# Reading a minibinder interface on the GTPase Era

A tryptophan sits on a helix of the GTP-binding protein Era from a Paracoccaceae bacterium, in a site that also includes charged side chains and loops near both ends of the chain. Here an 85-residue minibinder is mutated against that site.

Target sequence: MQDKSDVRITAEIWIAAYRASLERQGIPIYINKAGDKSAGAILVKVSTTGGHASLYHRVPNMNGQRFWTIFDTNAQEVINETINKQCSFDPDLWVLEIEDPKGRHLLDEFNF

Starting binder: HLRGMTPRQQERRAELADKLVDQLLEEDEEDAGERDPEVRERRARRRIRETVSLLHSQFPLLFQGLSREEFIEEIHRAVDERRRQ

Backbone model:
Amino acid sequence: MQDKSDVRITAEIWIAAYRASLERQGIPIYINKAGDKSAGAILVKVSTTGGHASLYHRVPNMNGQRFWTIFDTNAQEVINETINKQCSFDPDLWVLEIEDPKGRHLLDEFNF
Amino acid sequence: HLRGMTPRQQERRAELADKLVDQLLEEDEEDAGERDPEVRERRARRRIRETVSLLHSQFPLLFQGLSREEFIEEIHRAVDERRRQ
């Protein structure tokens, strides 16, 4: 039987690694709201030109593995209202923002 | 080397390393009840290797131009240095 203390990456380590990875591609990312450093869930807002944004979150599959998917794509104001509502329900939540005209986020290039 | 990381990229990597070392030291302190120092050290080294391997699998772009083994050794040295302080 393997050790019950499975190795995992805390939220703050994951975010630091994600930020470092994006920086290697020249994609700036901002921490709009810090959450719980150990286990806070993470929302990634991707803002493009034209006043629209996509909001990404992680969901579990049937095997308990987590993968990134779109929560919503909408006008900036609607996405901001969604984020505010989610943060009111879960104060431990992290909110990250990418501002990229091409909408690059690289979440689909990482193994989660 | 000169075609490696820019100063900003180095800073982001150093921030990652600092947070990783903080977590690994905390986990080692949780193992302070282990009375066999060889067993405790072996567990500490295993945690470092497994954590870096998980990062490598999730963030392959982070490790382009740097070997996983070099990063593991960097983290070992940083953990050891902090334990002396």

All structures and outcomes are computed, not measured. Each design is built on and compared with the reference, the best design so far, which is initially the starting binder. Mutations always refer to the binder.

## 1. Q9H and T51V

Problem: Q9, in the binder's first helix, packs on target E23 and R24 and hydrogen-bonds to the E23 backbone. T51, in its second helix, touches target V7. Are Q9H and T51V together expected to enhance or reduce affinity?

Solution: Expected to do neither, so the reference stays. H9 bonds to the target backbone at A20 instead, and V51 still touches V7. Both apparently fill the old roles.

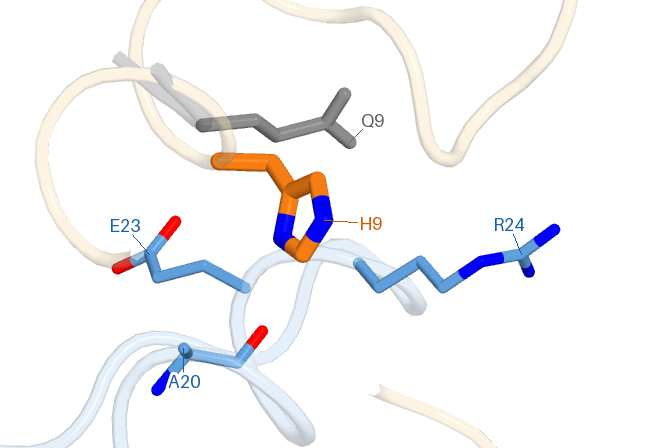
Q9H near target A20, E23 and R24, with the old side chain gray, the new one orange and target residues blue. Here and below, any dashes link polar atoms that lie close in one sampled model; the discussion ignores those that don't recur across predictions.

## 2. L54M and F59T

Problem: L54 packs on target V7, R8 and I9. F59, in a binder loop, touches target W14, A17, Y18, F110 and F112. Estimate whether L54M with F59T improves, impairs or maintains binding.

Solution: It likely impairs binding severely. M54 touches V7, I9 and F112, while T59 keeps only F110 and F112. A small polar residue probably suits this hydrophobic pocket poorly, though M54 may contribute.

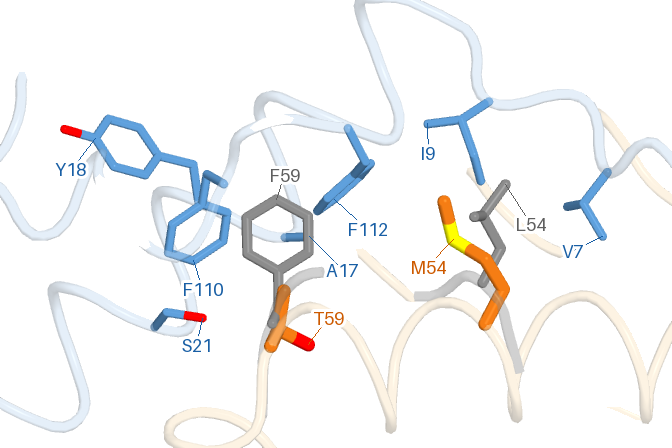
F59T and L54M with target V7, I9, A17, Y18, F110 and F112.

## 3. H1P

Problem: H1 makes no lasting contact with the target. What happens to binding when the binder carries H1P?

Solution: Predicted binding stays level. P1 also stays off the interface, which likely explains the indifference.

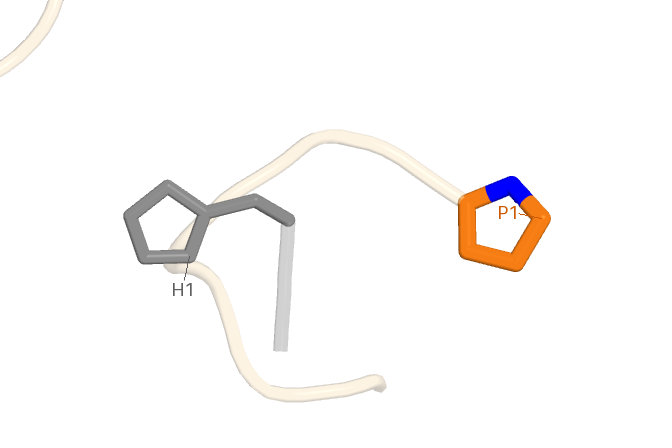
H1P, with the old binder overlaid on the new pose and no target residue close enough to draw.

## 4. L62P

Problem: Loop residue L62 rests on target A20. Suppose L62P were present. Would the binder become poorer?

Solution: No, it is predicted to be about as good. P62 touches A20 and S21, so the loop seems to accommodate a compact, rigid ring.

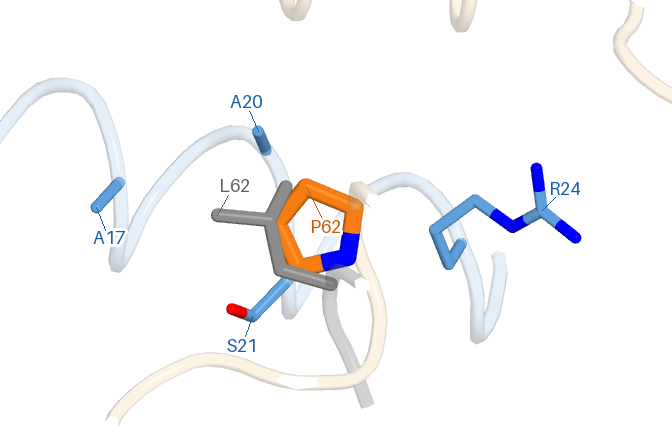
L62P beside target A17, A20, S21 and R24.

## 5. R46T and L55Y

Problem: R46 has no stable target contact, and L55 packs on target I9. Is it true that R46T with L55Y would leave binding unaffected?

Solution: No, predicted binding drops, and the binder docks differently. T46 reaches target A39 and A41, while Y55 has no regular partner. Tyrosine may be too bulky beside I9, but the mutations are not separated.

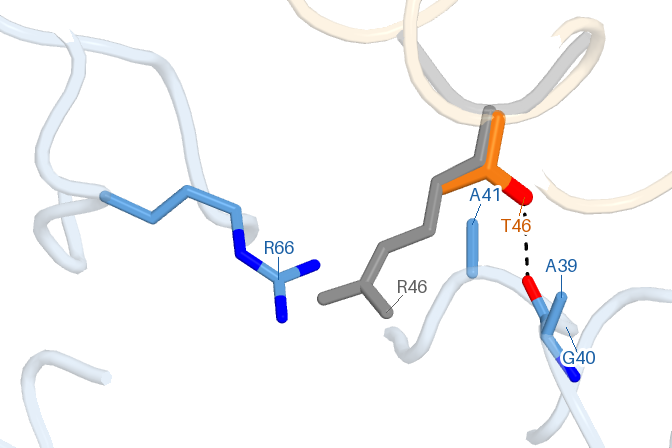
R46T near target A39, G40, A41 and R66, with the old binder overlaid on the new pose.

## 6. L16Y and L62F

Problem: L16 lies against target A16 and A17, and L62 against target A20. Are L16Y and L62F expected to enhance or reduce affinity?

Solution: Expected to reduce it sharply. No reliable pose emerges, so the contacts cannot be read. Alanines let helices approach closely, and one or both aromatic rings may not fit.

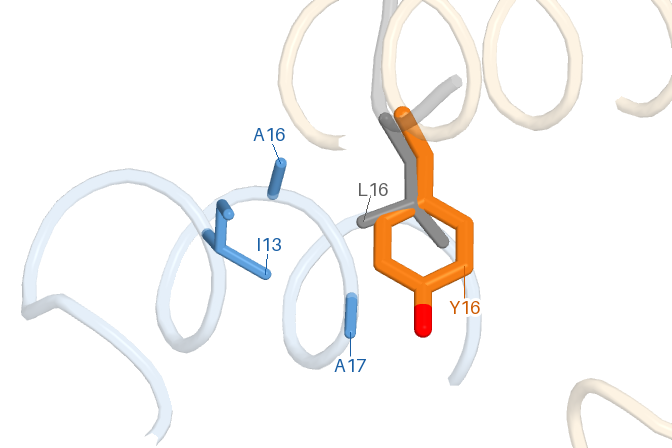
L16Y with target I13, A16 and A17.

## 7. Q9R and K19E

Problem: Q9 contacts target E23 and R24, and K19 forms a salt bridge with target E12. Estimate whether Q9R with K19E improves, impairs or maintains binding.

Solution: It likely impairs binding greatly. The salt bridge and Q9's backbone bond vanish. E19 now faces E12 and R9 faces R24, so repulsion is plausible at both positions.

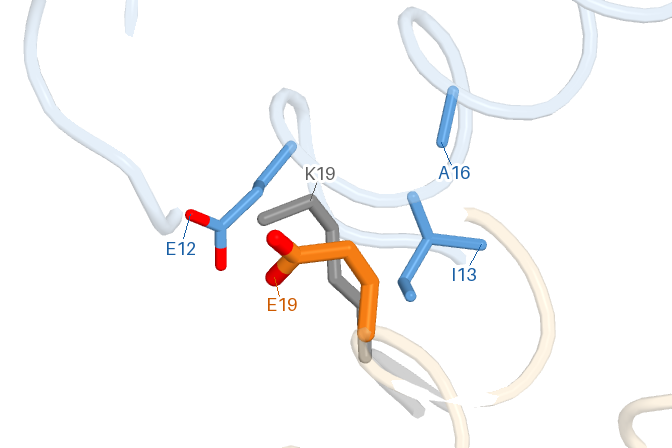
K19E beside target E12, I13 and A16.

## 8. R12I and F59A

Problem: R12 packs on target R19, A20 and E23, despite sharing R19's charge. F59 occupies the pocket by target W14. What happens to binding with R12I and F59A?

Solution: Binding probably deteriorates. I12 keeps the same neighbors, but A59 reaches only F110. The emptied pocket is the likelier cause, although neither mutation is tested alone.

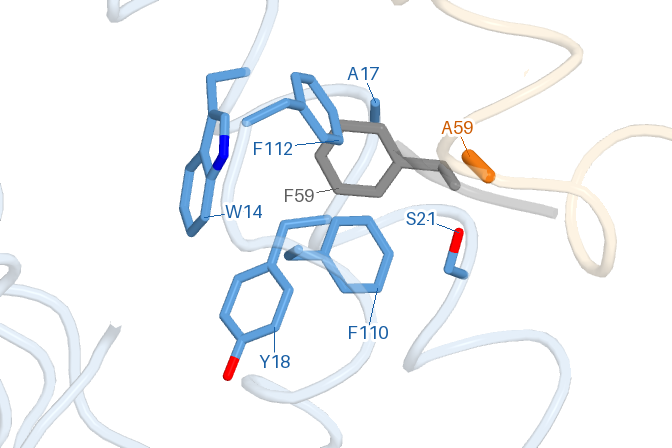
F59A among target W14, A17, Y18, F110 and F112.

## 9. L54I and Q64P

Problem: L54 lies along target V7, R8 and I9, and Q64's backbone hydrogen-bonds to target R24. Suppose L54I and Q64P were present. Would the binder become poorer?

Solution: Yes, it is predicted to be poorer. I54 keeps V7 and I9, and P64 touches R24 without the bond. Isoleucine's branching or proline's constraint on the loop could be responsible.

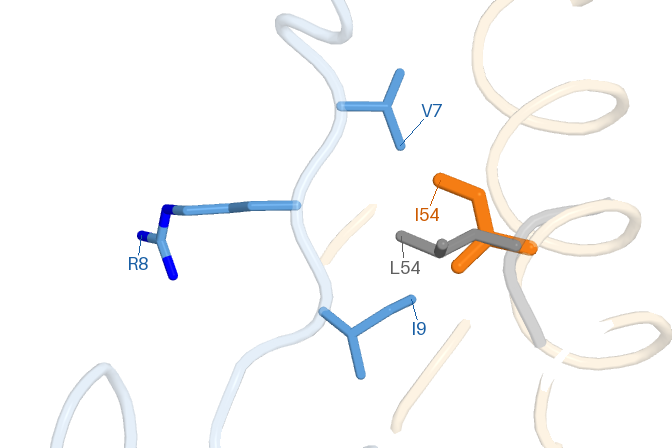
L54I against target V7, R8 and I9.

## 10. L20A

Problem: L20, in the first helix, packs on target I13. Is it true that L20A would leave binding unaffected?

Solution: No, predicted binding falls steeply, and the model finds no dependable pose. This mutation acts alone, so the leucine matters, probably by covering I13 and perhaps by supporting the binder's fold.

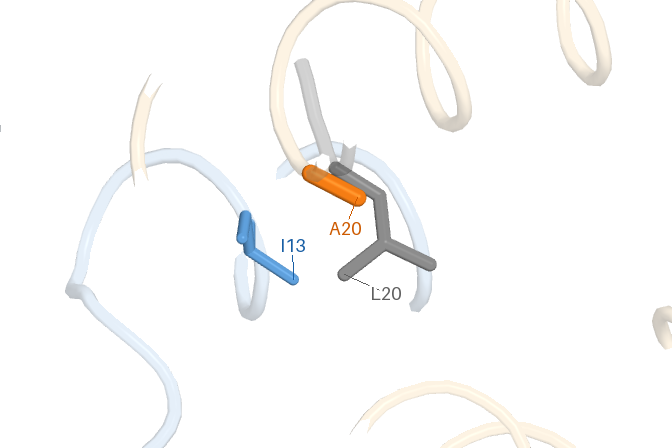
L20A opposite target I13.

## 11. Q9K

Problem: Q9 bonds to the backbone of target E23 and touches target R24. Is Q9K expected to enhance or reduce affinity?

Solution: Expected to reduce it. K9 touches only R24, although binder R12 gains a salt bridge to E23. Lysine, like arginine, loses the backbone bond and brings positive charge toward R24. The tolerated histidine keeps a backbone bond and is largely neutral, which may be the difference.

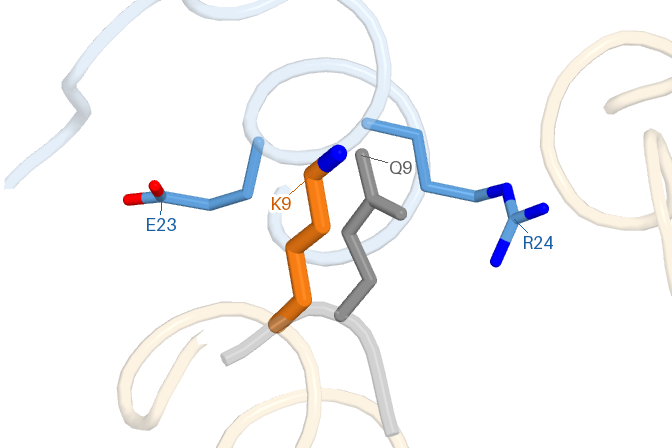
Q9K with target E23 and R24.

## 12. R46H and F59V

Problem: R46 has no regular target partner, while F59 touches target W14, A17, Y18, F110 and F112. Estimate whether R46H with F59V improves, impairs or maintains binding.

Solution: It likely maintains binding. H46 stays free, and V59 holds W14, A17 and F110. Unlike threonine and alanine, valine retains the target helix contacts at W14 and A17, suggesting that nonpolar packing there counts for more than an aromatic ring.

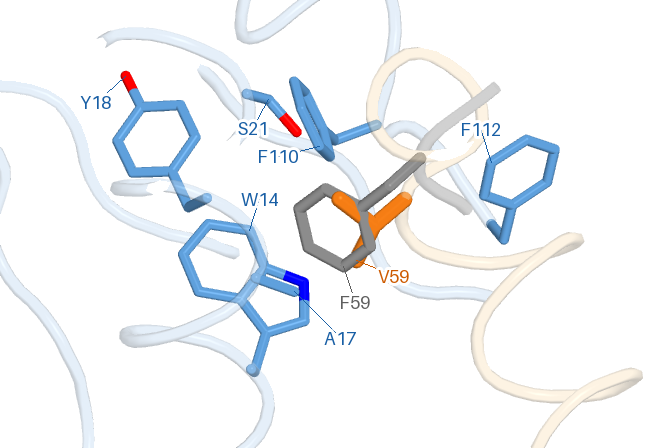
F59V among target W14, A17, Y18, F110 and F112.

## 13. R46E and Q64N

Problem: R46 does not engage the target, and Q64's backbone bonds to target R24. What happens to binding with R46E and Q64N?

Solution: Binding probably stays level. E46 finds no partner, and N64 only grazes R24. The bond thus looks dispensable, so its loss alone is unlikely to explain design 9.

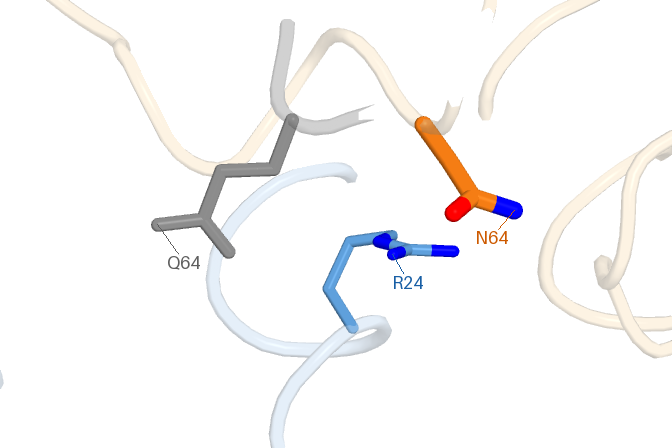
Q64N near target R24.

## 14. Q9E and L20P

Problem: Q9 meets target E23 and R24, and L20 covers target I13. Suppose Q9E and L20P were present. Would the binder become poorer?

Solution: Yes, much poorer by prediction, with no trustworthy pose. Proline removes the leucine and tends to break helices, which could account for the loss. The effect of E9 remains unknown.

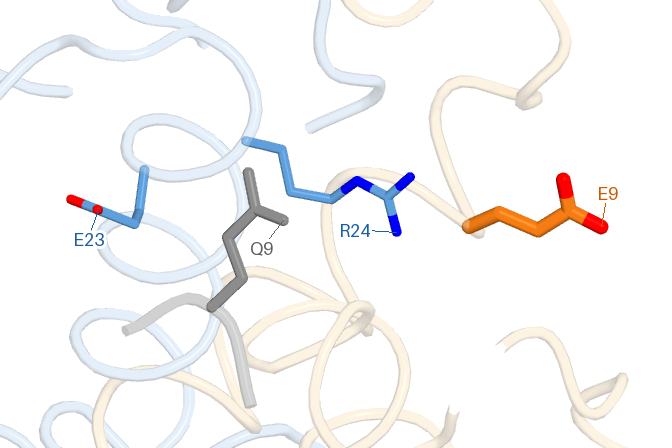
Q9E by target E23 and R24, with the variant overlaid on the earlier design's pose.

## 15. Q23H and E30R

Problem: Binder Q23 packs on target I13 and hydrogen-bonds to target T10 and the target R8 backbone. E30 has no persistent contact. Is it true that Q23H with E30R would leave binding unaffected?

Solution: No, predicted binding rises, and both mutations enter the reference. H23 keeps I13 but shows neither hydrogen bond in this model, and R30 has no steady partner. The contacts do not explain the gain or show which mutation provides it.

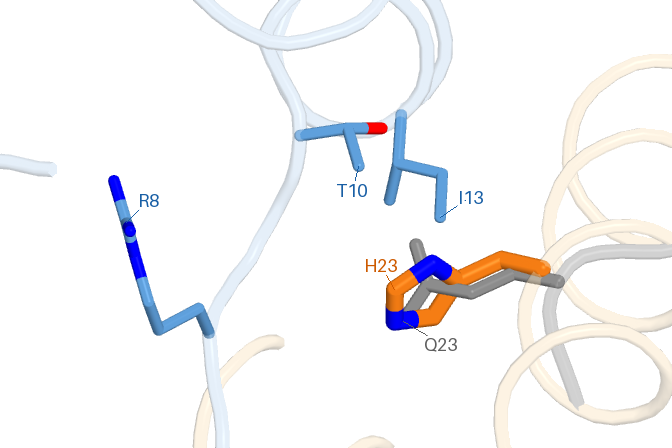
Q23H with target R8, T10 and I13.

## 16. T51L

Problem: T51 touches target V7. Is T51L expected to enhance or reduce affinity?

Solution: Expected to enhance it, so L51 joins the reference. It still packs on V7, where binder R47 replaces E50 as a contact. Binder S57 gains a backbone bond to target N111, and binder L66 reaches target R24. Leucine's longer nonpolar side chain may cover V7 better than threonine or the valine of design 1, and it also favors helices.

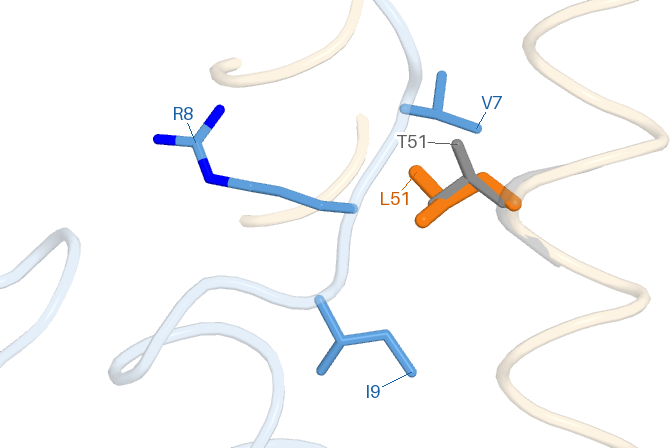
T51L against target V7, R8 and I9.

## 17. L2P

Problem: L2 makes no sustained target contact. Estimate whether L2P improves, impairs or maintains binding.

Solution: It likely maintains binding, and the reference is unchanged. P2 stays off the target too. Binder R46 gains a salt bridge to target D3 and binder Q58 loses a backbone bond to target N111, with no clear net effect.

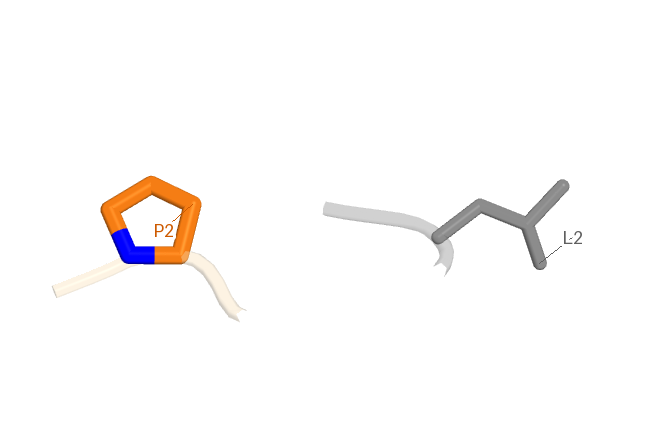
L2P, with the old binder overlaid on the new pose and no target residue near enough to draw.

## What this target wants

The best design is design 16, carrying Q23H, E30R and T51L. It is predicted to bind better than the starting binder, with a confidently modelled interface in which H23 does bond to the target R8 backbone.

Final binder: HLRGMTPRQQERRAELADKLVDHLLEEDERDAGERDPEVRERRARRRIRELVSLLHSQFPLLFQGLSREEFIEEIHRAVDERRRQ

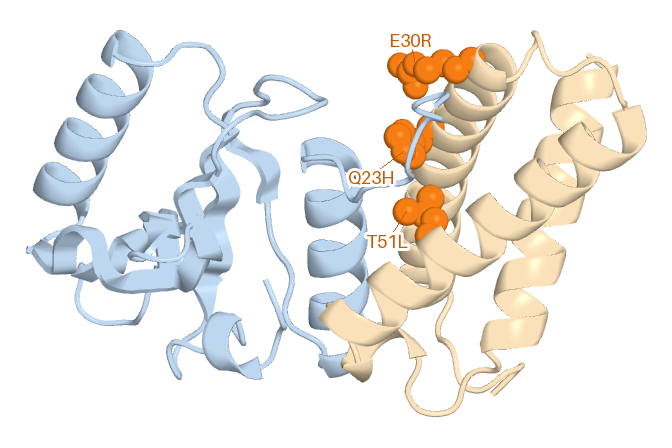
The final complex, with the target pale blue, the binder pale orange and the side chains that differ from the start as orange spheres.

The predictions favor a nonpolar core. Binder L20 covers target I13, L16 lies on target A16 and A17, and leucines 51, 54 and 55 meet target V7 and I9. Binder position 59 suits a hydrophobic side chain that reaches target W14 and A17, either phenylalanine or valine.

Around that core, they favor binder K19 opposite target E12, a neutral hydrogen-bonding residue at binder position 9, and H23 together with R30. The binder's N-terminus and position 46 appear permissive, as does position 62 toward proline.

They disfavor alanine at binder position 20 and lysine at 9. Paired mutations also argue, less directly, against proline at 20, glutamate at 19, alanine or threonine at 59, and tyrosine at 16 or 55.